An arginine on one helix of the target, a bacterial chlorite dismutase family protein, offers a binder both a positive charge to pair with and a long side chain to lie against. The site around it is mostly helical and mixes acidic, aromatic and aliphatic residues. The binder is a 115-residue nanobody, numbered sequentially along its chain rather than by an antibody scheme. All structures and binding effects described here are computed, and none has been measured.

Target sequence: MTMIGRTYSSGREPNLEEWLLNKPLQNALNPDFPWAIWYPLRRNPEFYRLEHRERGRILGEHAMLGRSYAADGHASDIRLACFGLDTNDNEFVIGLVGPDLYPLSRLIQDMRSTEQTTKYIESLGPFFIGKVRQRFATCF

Starting nanobody: QVQLQESGGGLVQAGGSLRLSCAVSGISFSTSMFYWYRQAPGKQRELVAIITTKDGTFYADSAKGRFTISRDNTKNTVYLQMDNLKPEDTAVYYCNAMTPKYDYWGQGTQVTVSS

Predicted structure:
């Protein structure tokens, strides 16, 4: 199974090069993050009909959990948009990377109870779990 | 061998305050993240607050502005200060610790807020 995605901007990032290029590379190439979980997701169409303020609130809950894990170095993410690039019509591919597997699994568990996941995720997974053996920085 | 012991629950009038404590032993306190969850009868358990190893704090919408999570590394204790309590805050409150390999739960402490 092959999943293809691209980095993307919300339009609010203060440094586009850092957000689009440097951070995803640093997370993918960080030798302290040997564990990776990769998974696609697709939201249901109702999510895109929400008012801006409500969408922001729902995404804020998800972001709060991610930031709490990142603050302690347990999980970092690589977020890729897949619109038109995935044969299964997934909208995003998420990579979670970290030094230990349990916090990555726990973060996914915590996110399962959020409003986004309970109401607005139509499909989540399959999950691909591995420990990194090689990294190839020149493939970009 | 790992123990998380909650205390400080009880009956309180609406508008009042309580301070919950979670005494922790058997794990490395300073390198653990801690959570408070709550569960009302017939409802799913919900997240209330998170504290990181570096005292970063994160709150569910229902707790923002009223609850404060804190930790004391010298006493190996996590706290939840709950102010302006409402009847909908009535629940069993659970302390939870996450380590790199496992998570651990306390037995819970009952908080009852009367109108």
């Amino acid at each position: 199974m092959t999943m293809i995605g691209r980095t993307y901007s919300s339009g609010r990032e203060p440094n586009l090069e850092e957000w689009l290029l440097n951070k995803p590379l640093q997370n993918a190439l960080n030798p302290d993050f040997p564990w990776a979980i990769w998974y696609p997701l697709r939201r249901n169409p109702e999510f895109y009909r929400l008012e801006h303020r409500e969408r922001g609130r729902i995404l804020g809950e998800h972001a709060m959990l991610g930031r709490s894990y990142a603050a302690d170095g347990h999980a970092s993410d690589i977020r890729l948009a897949c619109f038109g690039l995935d044969t299964n019509d997934n909208e995003f591919v998420i990579g979670l990377v970290g030094p230990d597997l349990y916090p990555l699994s726990r973060l996914i568990q915590d996110m399962r109870s959020t409003e986004q996941t309970t109401k607005y995720i139509e499909s989540l997974g399959p999950f691909f779990i591995g420990k990194v053996r090689q990294r190839f920085a020149t493939c970009f | 061998q790992v123990q998380l012991q909650e205390s400080g629950g009880g009956l309180v009038q609406a508008g009042g305050s309580l301070r919950l404590s979670c005494a922790v032993s058997g794990i490395s306190f300073s390198t653990s993240m801690f959570y408070w969850y709550r569960q009302a009868p017939g409802k799913q358990r919900e997240l209330v607050a998170i504290i990181t190893t570096k005292d970063g704090t994160f709150y569910a919408d229902s707790a923002k502005g009223r609850f404060t999570i804190s930790r004391d590394n010298t006493k190996n204790t996590v706290y939840l200060q709950m102010d302006n309590l409402k009847p909908e805050d009535t629940a069993v409150y659970y302390c939870n610790a996450m380590t790199p390999k496992y998570d651990y739960w306390g037995q819970g402490t009952q908080v009852t807020v009367s109108s």

The arginine is R106. In the starting model, binder residues Y37 and N96 hydrogen-bond to it, D103 forms a salt bridge with it, and Y35 and M98 rest against it. Nearby, the binder's M33 and CDR2 loop cover the target's helix around S68 and D72. Each mutant carries one swap and is compared with the parent, meaning the best design up to that point.

N96H, in CDR3, is predicted to be damaging. The asparagine hydrogen-bonds to the target's R106, whereas the histidine finds no lasting partner. The binder's Y35 also loses its contacts with Y69 and R106, and its P100 leaves the target's D100, although L47 gains a contact with L65. The ring probably fits poorly where the small amide sits.

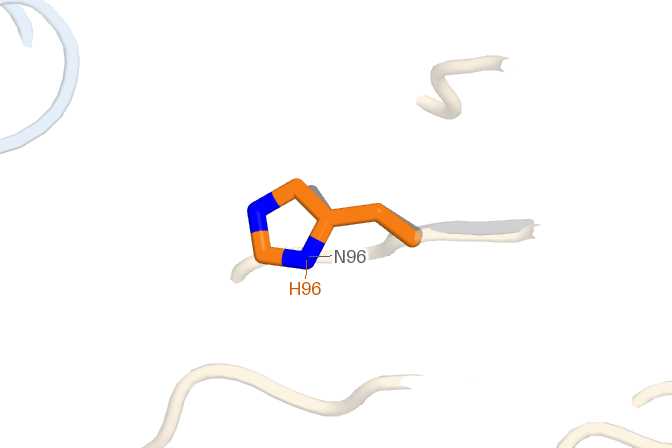
N96H, with the old binder laid onto the new pose, the old side chain gray and the new one orange; target residues, blue in these close-ups, are too distant to be drawn. These views use one predicted model apiece and draw its polar contacts as dashes; the text counts only contacts that most of the models share.

For M33R, in CDR1, the prediction is advantageous. Methionine only rests against the target's S68, D72 and H74. Arginine hydrogen-bonds to S68, lies along Y69 and forms salt bridges with D72 and D110. The binder's Y35 takes over from Y37 in bonding to D110, while I50 and T52 lose contacts. A long cationic side chain appears to suit this acidic patch, and the mutant becomes the parent.

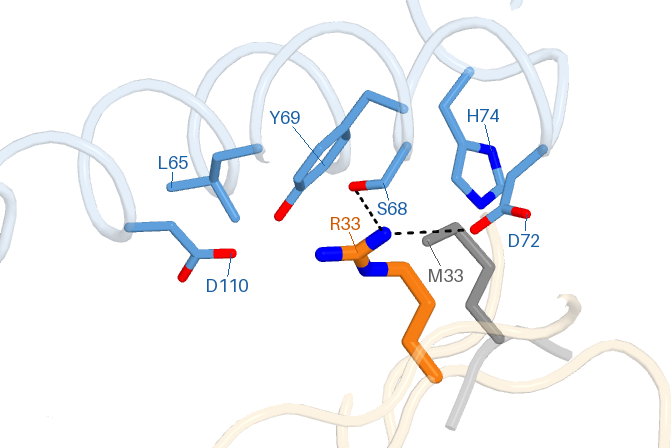
M33R with target residues L65, S68, Y69, D72, H74 and D110.

The CDR3 swap D103P is predicted to be damaging. Proline keeps the aspartate's contact with the target's Y102 but cannot replace its salt bridge with R106. The missing charge pair is the likeliest cause, though proline may also constrain the loop backbone.

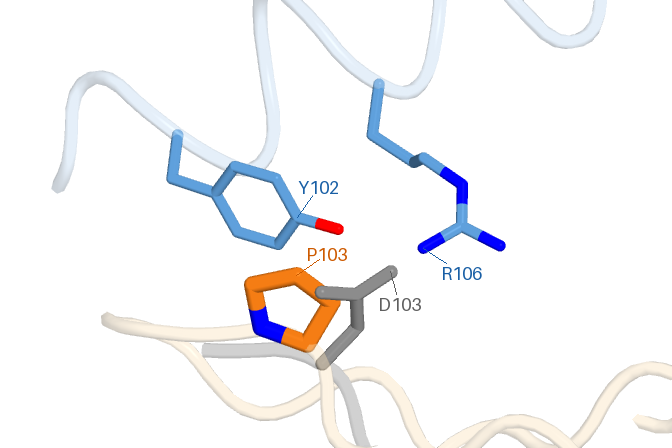
D103P with the target's Y102 and R106.

P100K, also in CDR3, is predicted to be tolerated, leaving the design about level with the parent. The proline sits against the target's H74, while the lysine only grazes H74, D100, Y102 and P103. The new charge forms no salt bridge, and the neighboring binder residue K101 loses its own with the target's D100. The parent keeps proline.

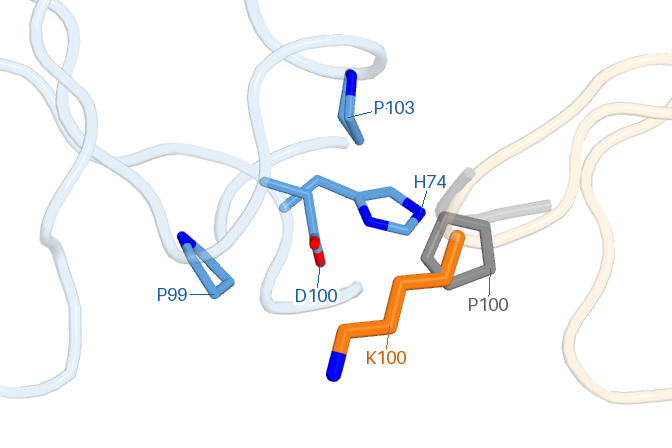
P100K with target residues H74, P99, D100 and P103.

In CDR2, F58W is predicted to be advantageous. Phenylalanine contacts the target's E61, M64, S113 and T114. Tryptophan lies against E61, M64 and L65 and hydrogen-bonds to the backbone of E61, which a phenyl ring cannot do. Elsewhere, binder R33 bonds to the backbone of S68 but gives up its salt bridge with D110, binder T53 gains a backbone hydrogen bond to D72, and binder D61 pairs with R57. The benefit may come from the indole or from this wider adjustment. M33R/F58W is now the parent.

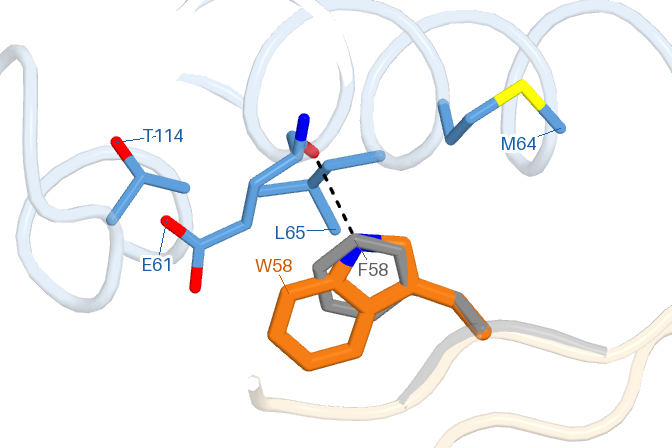
F58W, with the old binder laid onto the new pose, and target residues E61, M64, L65 and T114.

N96W is predicted to be a damaging swap. The hydrogen bond to the target's R106 disappears, and the tryptophan makes only glancing contact with that residue. Binder Y35 comes away from R106 and M98 from the target's Y102, despite added contacts from R33 and D103. As with histidine, a ring at this position seems to disturb its neighbors.

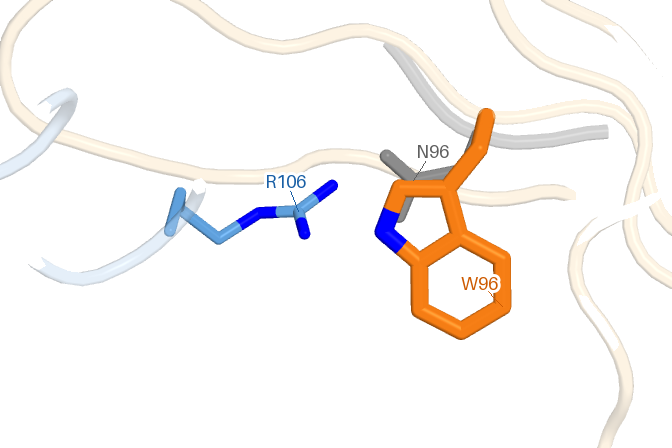
N96W beside the target's R106.

Removing the hydroxyl from a CDR1 tyrosine, Y35F, is predicted to be tolerated. The hydrogen bond to the target's Y69 is lost, but the ring still lies against R106 and also contacts Y69. This suggests that the ring matters more than the hydroxyl. With no clear gain, tyrosine stays.

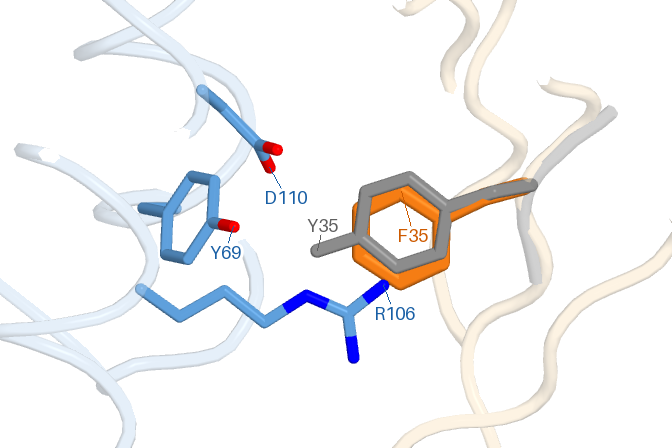
Y35F with target residues Y69, R106 and D110.

At the same position, Y35R is predicted to be severely damaging. The arginine keeps a hydrogen bond to the target's Y69 and adds a salt bridge with D110, but it puts a positive charge beside R106, where the ring rests in the parent. Binder N96 loses its hydrogen bond to R106, and M98 its contact with the target's Y102. Repulsion and the loss of the ring plausibly outweigh the new pairing.

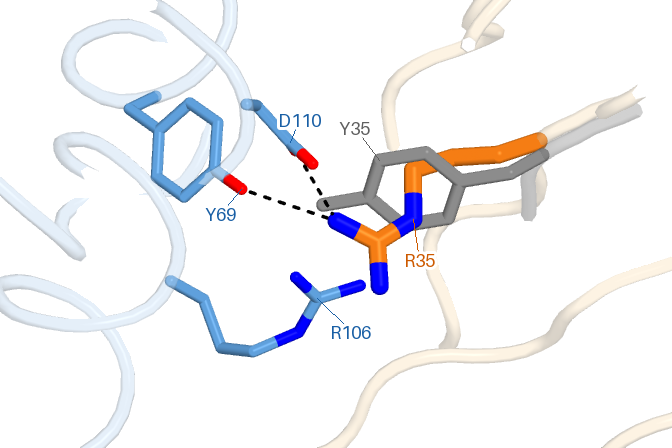
Y35R with target residues Y69, R106 and D110.

M98Q, in CDR3, is also predicted to be strongly damaging. Methionine nestles among the target's Y69, H74, Y102, P103 and R106, and glutamine retains only Y102. Extra contacts from binder R33 to D72 and H74 do not compensate. The two side chains are similar in length, so this pocket of rings probably prefers the nonpolar thioether to an amide that must shed water to enter.

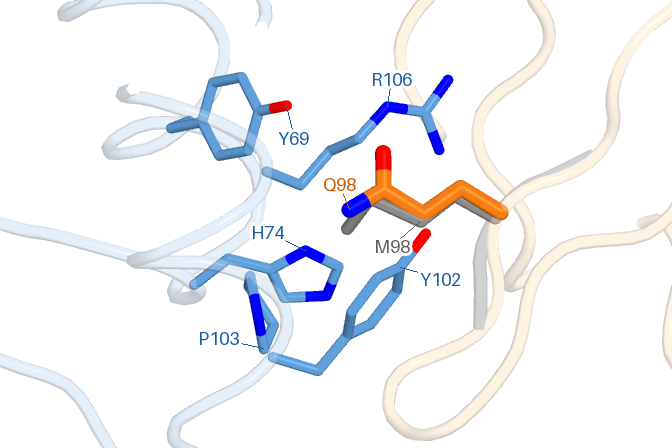
M98Q with target residues Y69, H74, Y102, P103 and R106.

The CDR1 swap S32L is predicted to be advantageous. Neither serine nor leucine keeps a persistent contact with the target, and the only addition is that binder Y35 now rests against Y69. Leucine may shape the loop indirectly, but the contacts do not explain the gain. The parent becomes S32L/M33R/F58W.

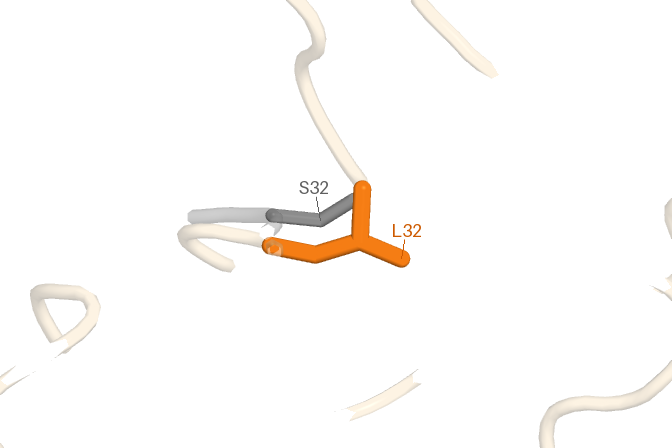
S32L, with no target residue near enough to be drawn.

For Y35E, the predicted effect is damaging. Glutamate forms a salt bridge with the target's R106, but it sits near the equally negative D110 and gives up the tyrosine's hydrogen bond and ring contacts. New contacts from binder R33 and L47 do not make up the difference. Because the target presents both charges here, either charge on the binder meets a repelling neighbor, which may be why a neutral ring fares better.

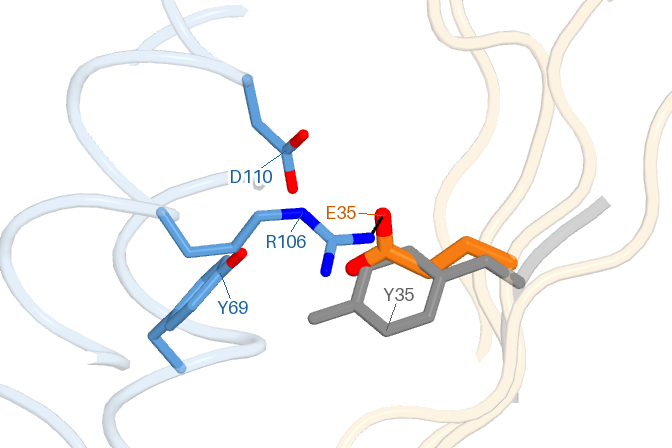
Y35E with target residues Y69, R106 and D110.

N96Y is predicted to be damaging as well. The tyrosine keeps a hydrogen bond to the target's R106, lies against it and adds a bond to the target's Y102, so its own contacts look richer than asparagine's. However, binder Y35 again loses its contact with R106. That loss accompanies histidine, tryptophan and tyrosine alike, suggesting that a bulky residue at 96 crowds Y35 away from the arginine.

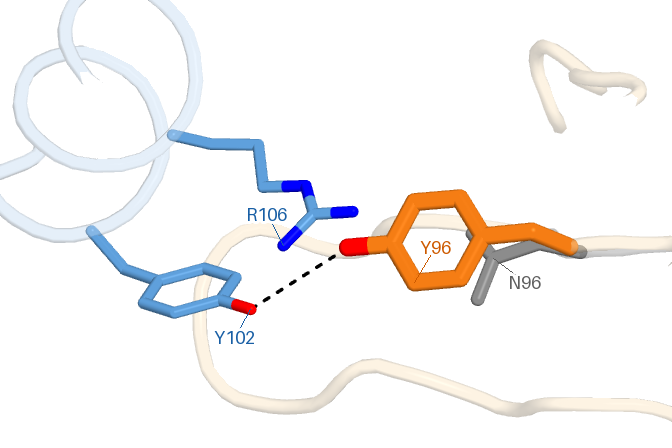
N96Y with the target's Y102 and R106.

Shortening a CDR2 side chain with I50V is predicted to be tolerated. Isoleucine and valine both only brush the target's L65 and S68, so the deleted methyl group probably contributes little. Binder R33 and L47 pick up contacts with S68 and L65, respectively, with no net benefit, and the parent is unchanged.

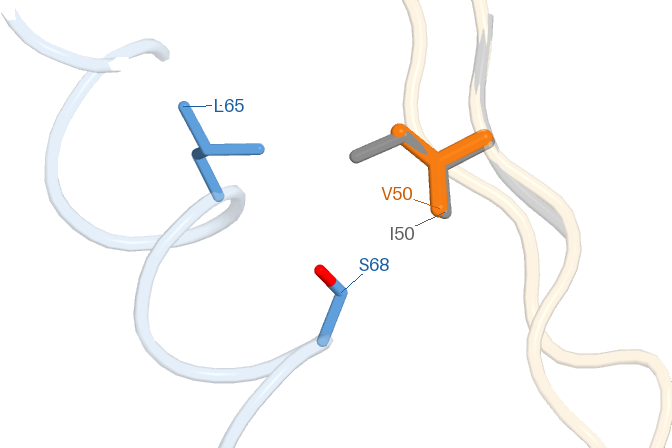
I50V with the target's L65 and S68.

P100D is predicted to be tolerated, with essentially no change. The binder's proline rests against the target's D100, and the aspartate instead places a negative charge near that acidic residue. Since lysine is also tolerated, this position probably lies at the rim, where water can screen a charge. Proline is retained.

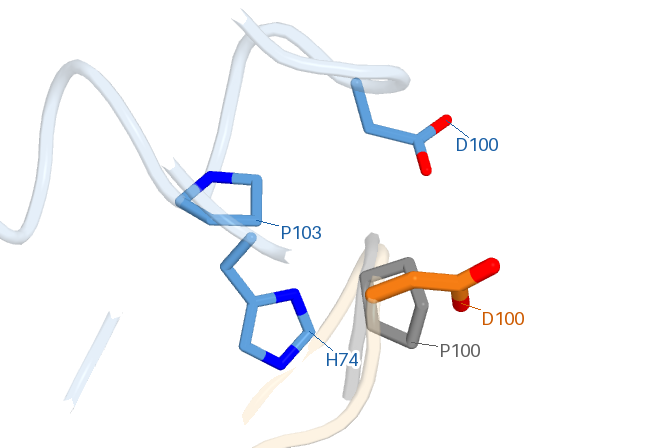
The binder's P100D swap with target residues H74, D100 and P103.

The reversion W58F is predicted to be tolerated. Phenylalanine loses the hydrogen bond to the backbone of the target's E61 and shifts from E61, M64 and L65 to M64, R67 and S68. Binder R33 and I50 gain contacts with S68, while Y35, L47 and T52 lose contacts. The earlier advantage of tryptophan therefore does not reappear in a parent carrying S32L, which casts doubt on the importance of its hydrogen bond. Either ring seems able to cover M64, and tryptophan stays.

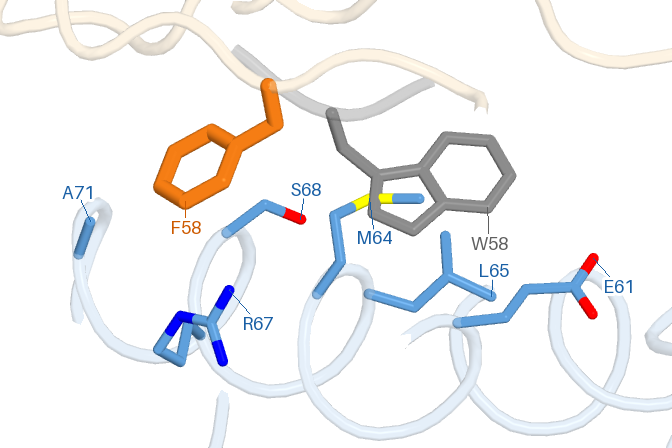
W58F with target residues E61, M64, L65, R67, S68 and A71.

In CDR3, Y102I is predicted to be tolerated. The binder's tyrosine makes only marginal contact with the target's own Y102, and isoleucine does the same. The position appears peripheral to the interface, and the swap is not carried forward.

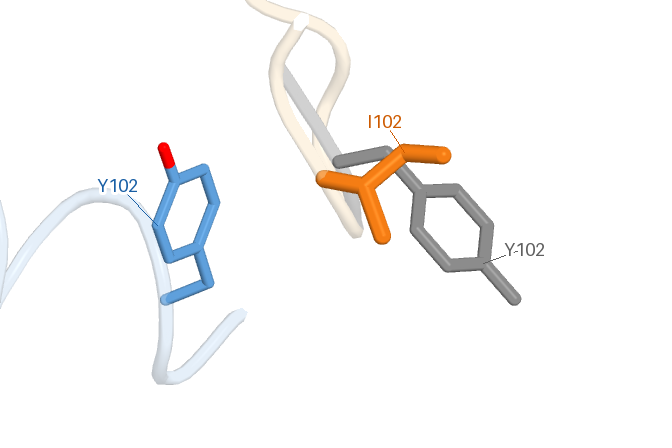
The binder's Y102I swap beside the target's Y102.

The best design overall is S32L/M33R/F58W. It is predicted to be far better than the starting nanobody, and its interface is modelled with confidence.

Final nanobody: QVQLQESGGGLVQAGGSLRLSCAVSGISFSTLRFYWYRQAPGKQRELVAIITTKDGTWYADSAKGRFTISRDNTKNTVYLQMDNLKPEDTAVYYCNAMTPKYDYWGQGTQVTVSS

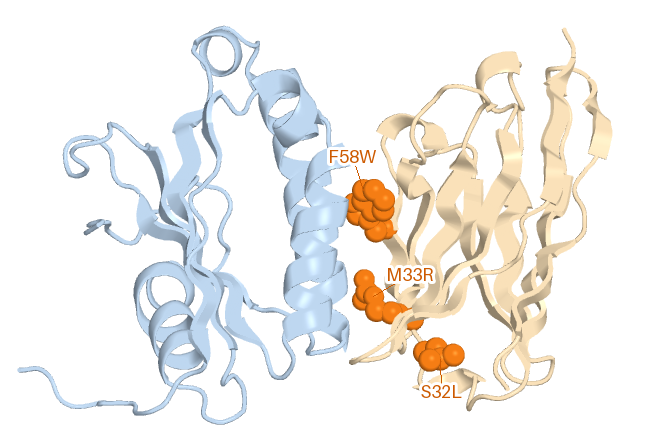
The whole final complex, with the target pale blue, the binder pale orange and the side chains that differ from the start as orange spheres.

The predictions favor a binder that surrounds the target's R106 with complementary side chains: a small amide at 96 to hydrogen-bond to it, an aspartate at 103 to pair with its charge, and a neutral aromatic ring at 35 to lie against it and Y69. Methionine at 98 fills the adjoining pocket formed by the target's Y69, H74, Y102, P103 and R106. Binder Y37 bonds to R106 and D110, and T53 to D72, although neither position is tested by a swap.

Along the target's helix from E61 to D72, the models favor arginine at binder position 33, reaching S68 and D72, and an aromatic ring at 58 over M64, with an uncertain edge for tryptophan. Leucine at 32 is favored without a clear structural reason, while binder positions 50, 100 and 102 accept the swaps tried. The changes to avoid are bulky rings at 96, either charge at 35, a polar amide at 98 and replacing the acid at 103 with proline. At this site, a new salt bridge or hydrogen bond is not expected to pay when it disturbs the residues already gathered around R106.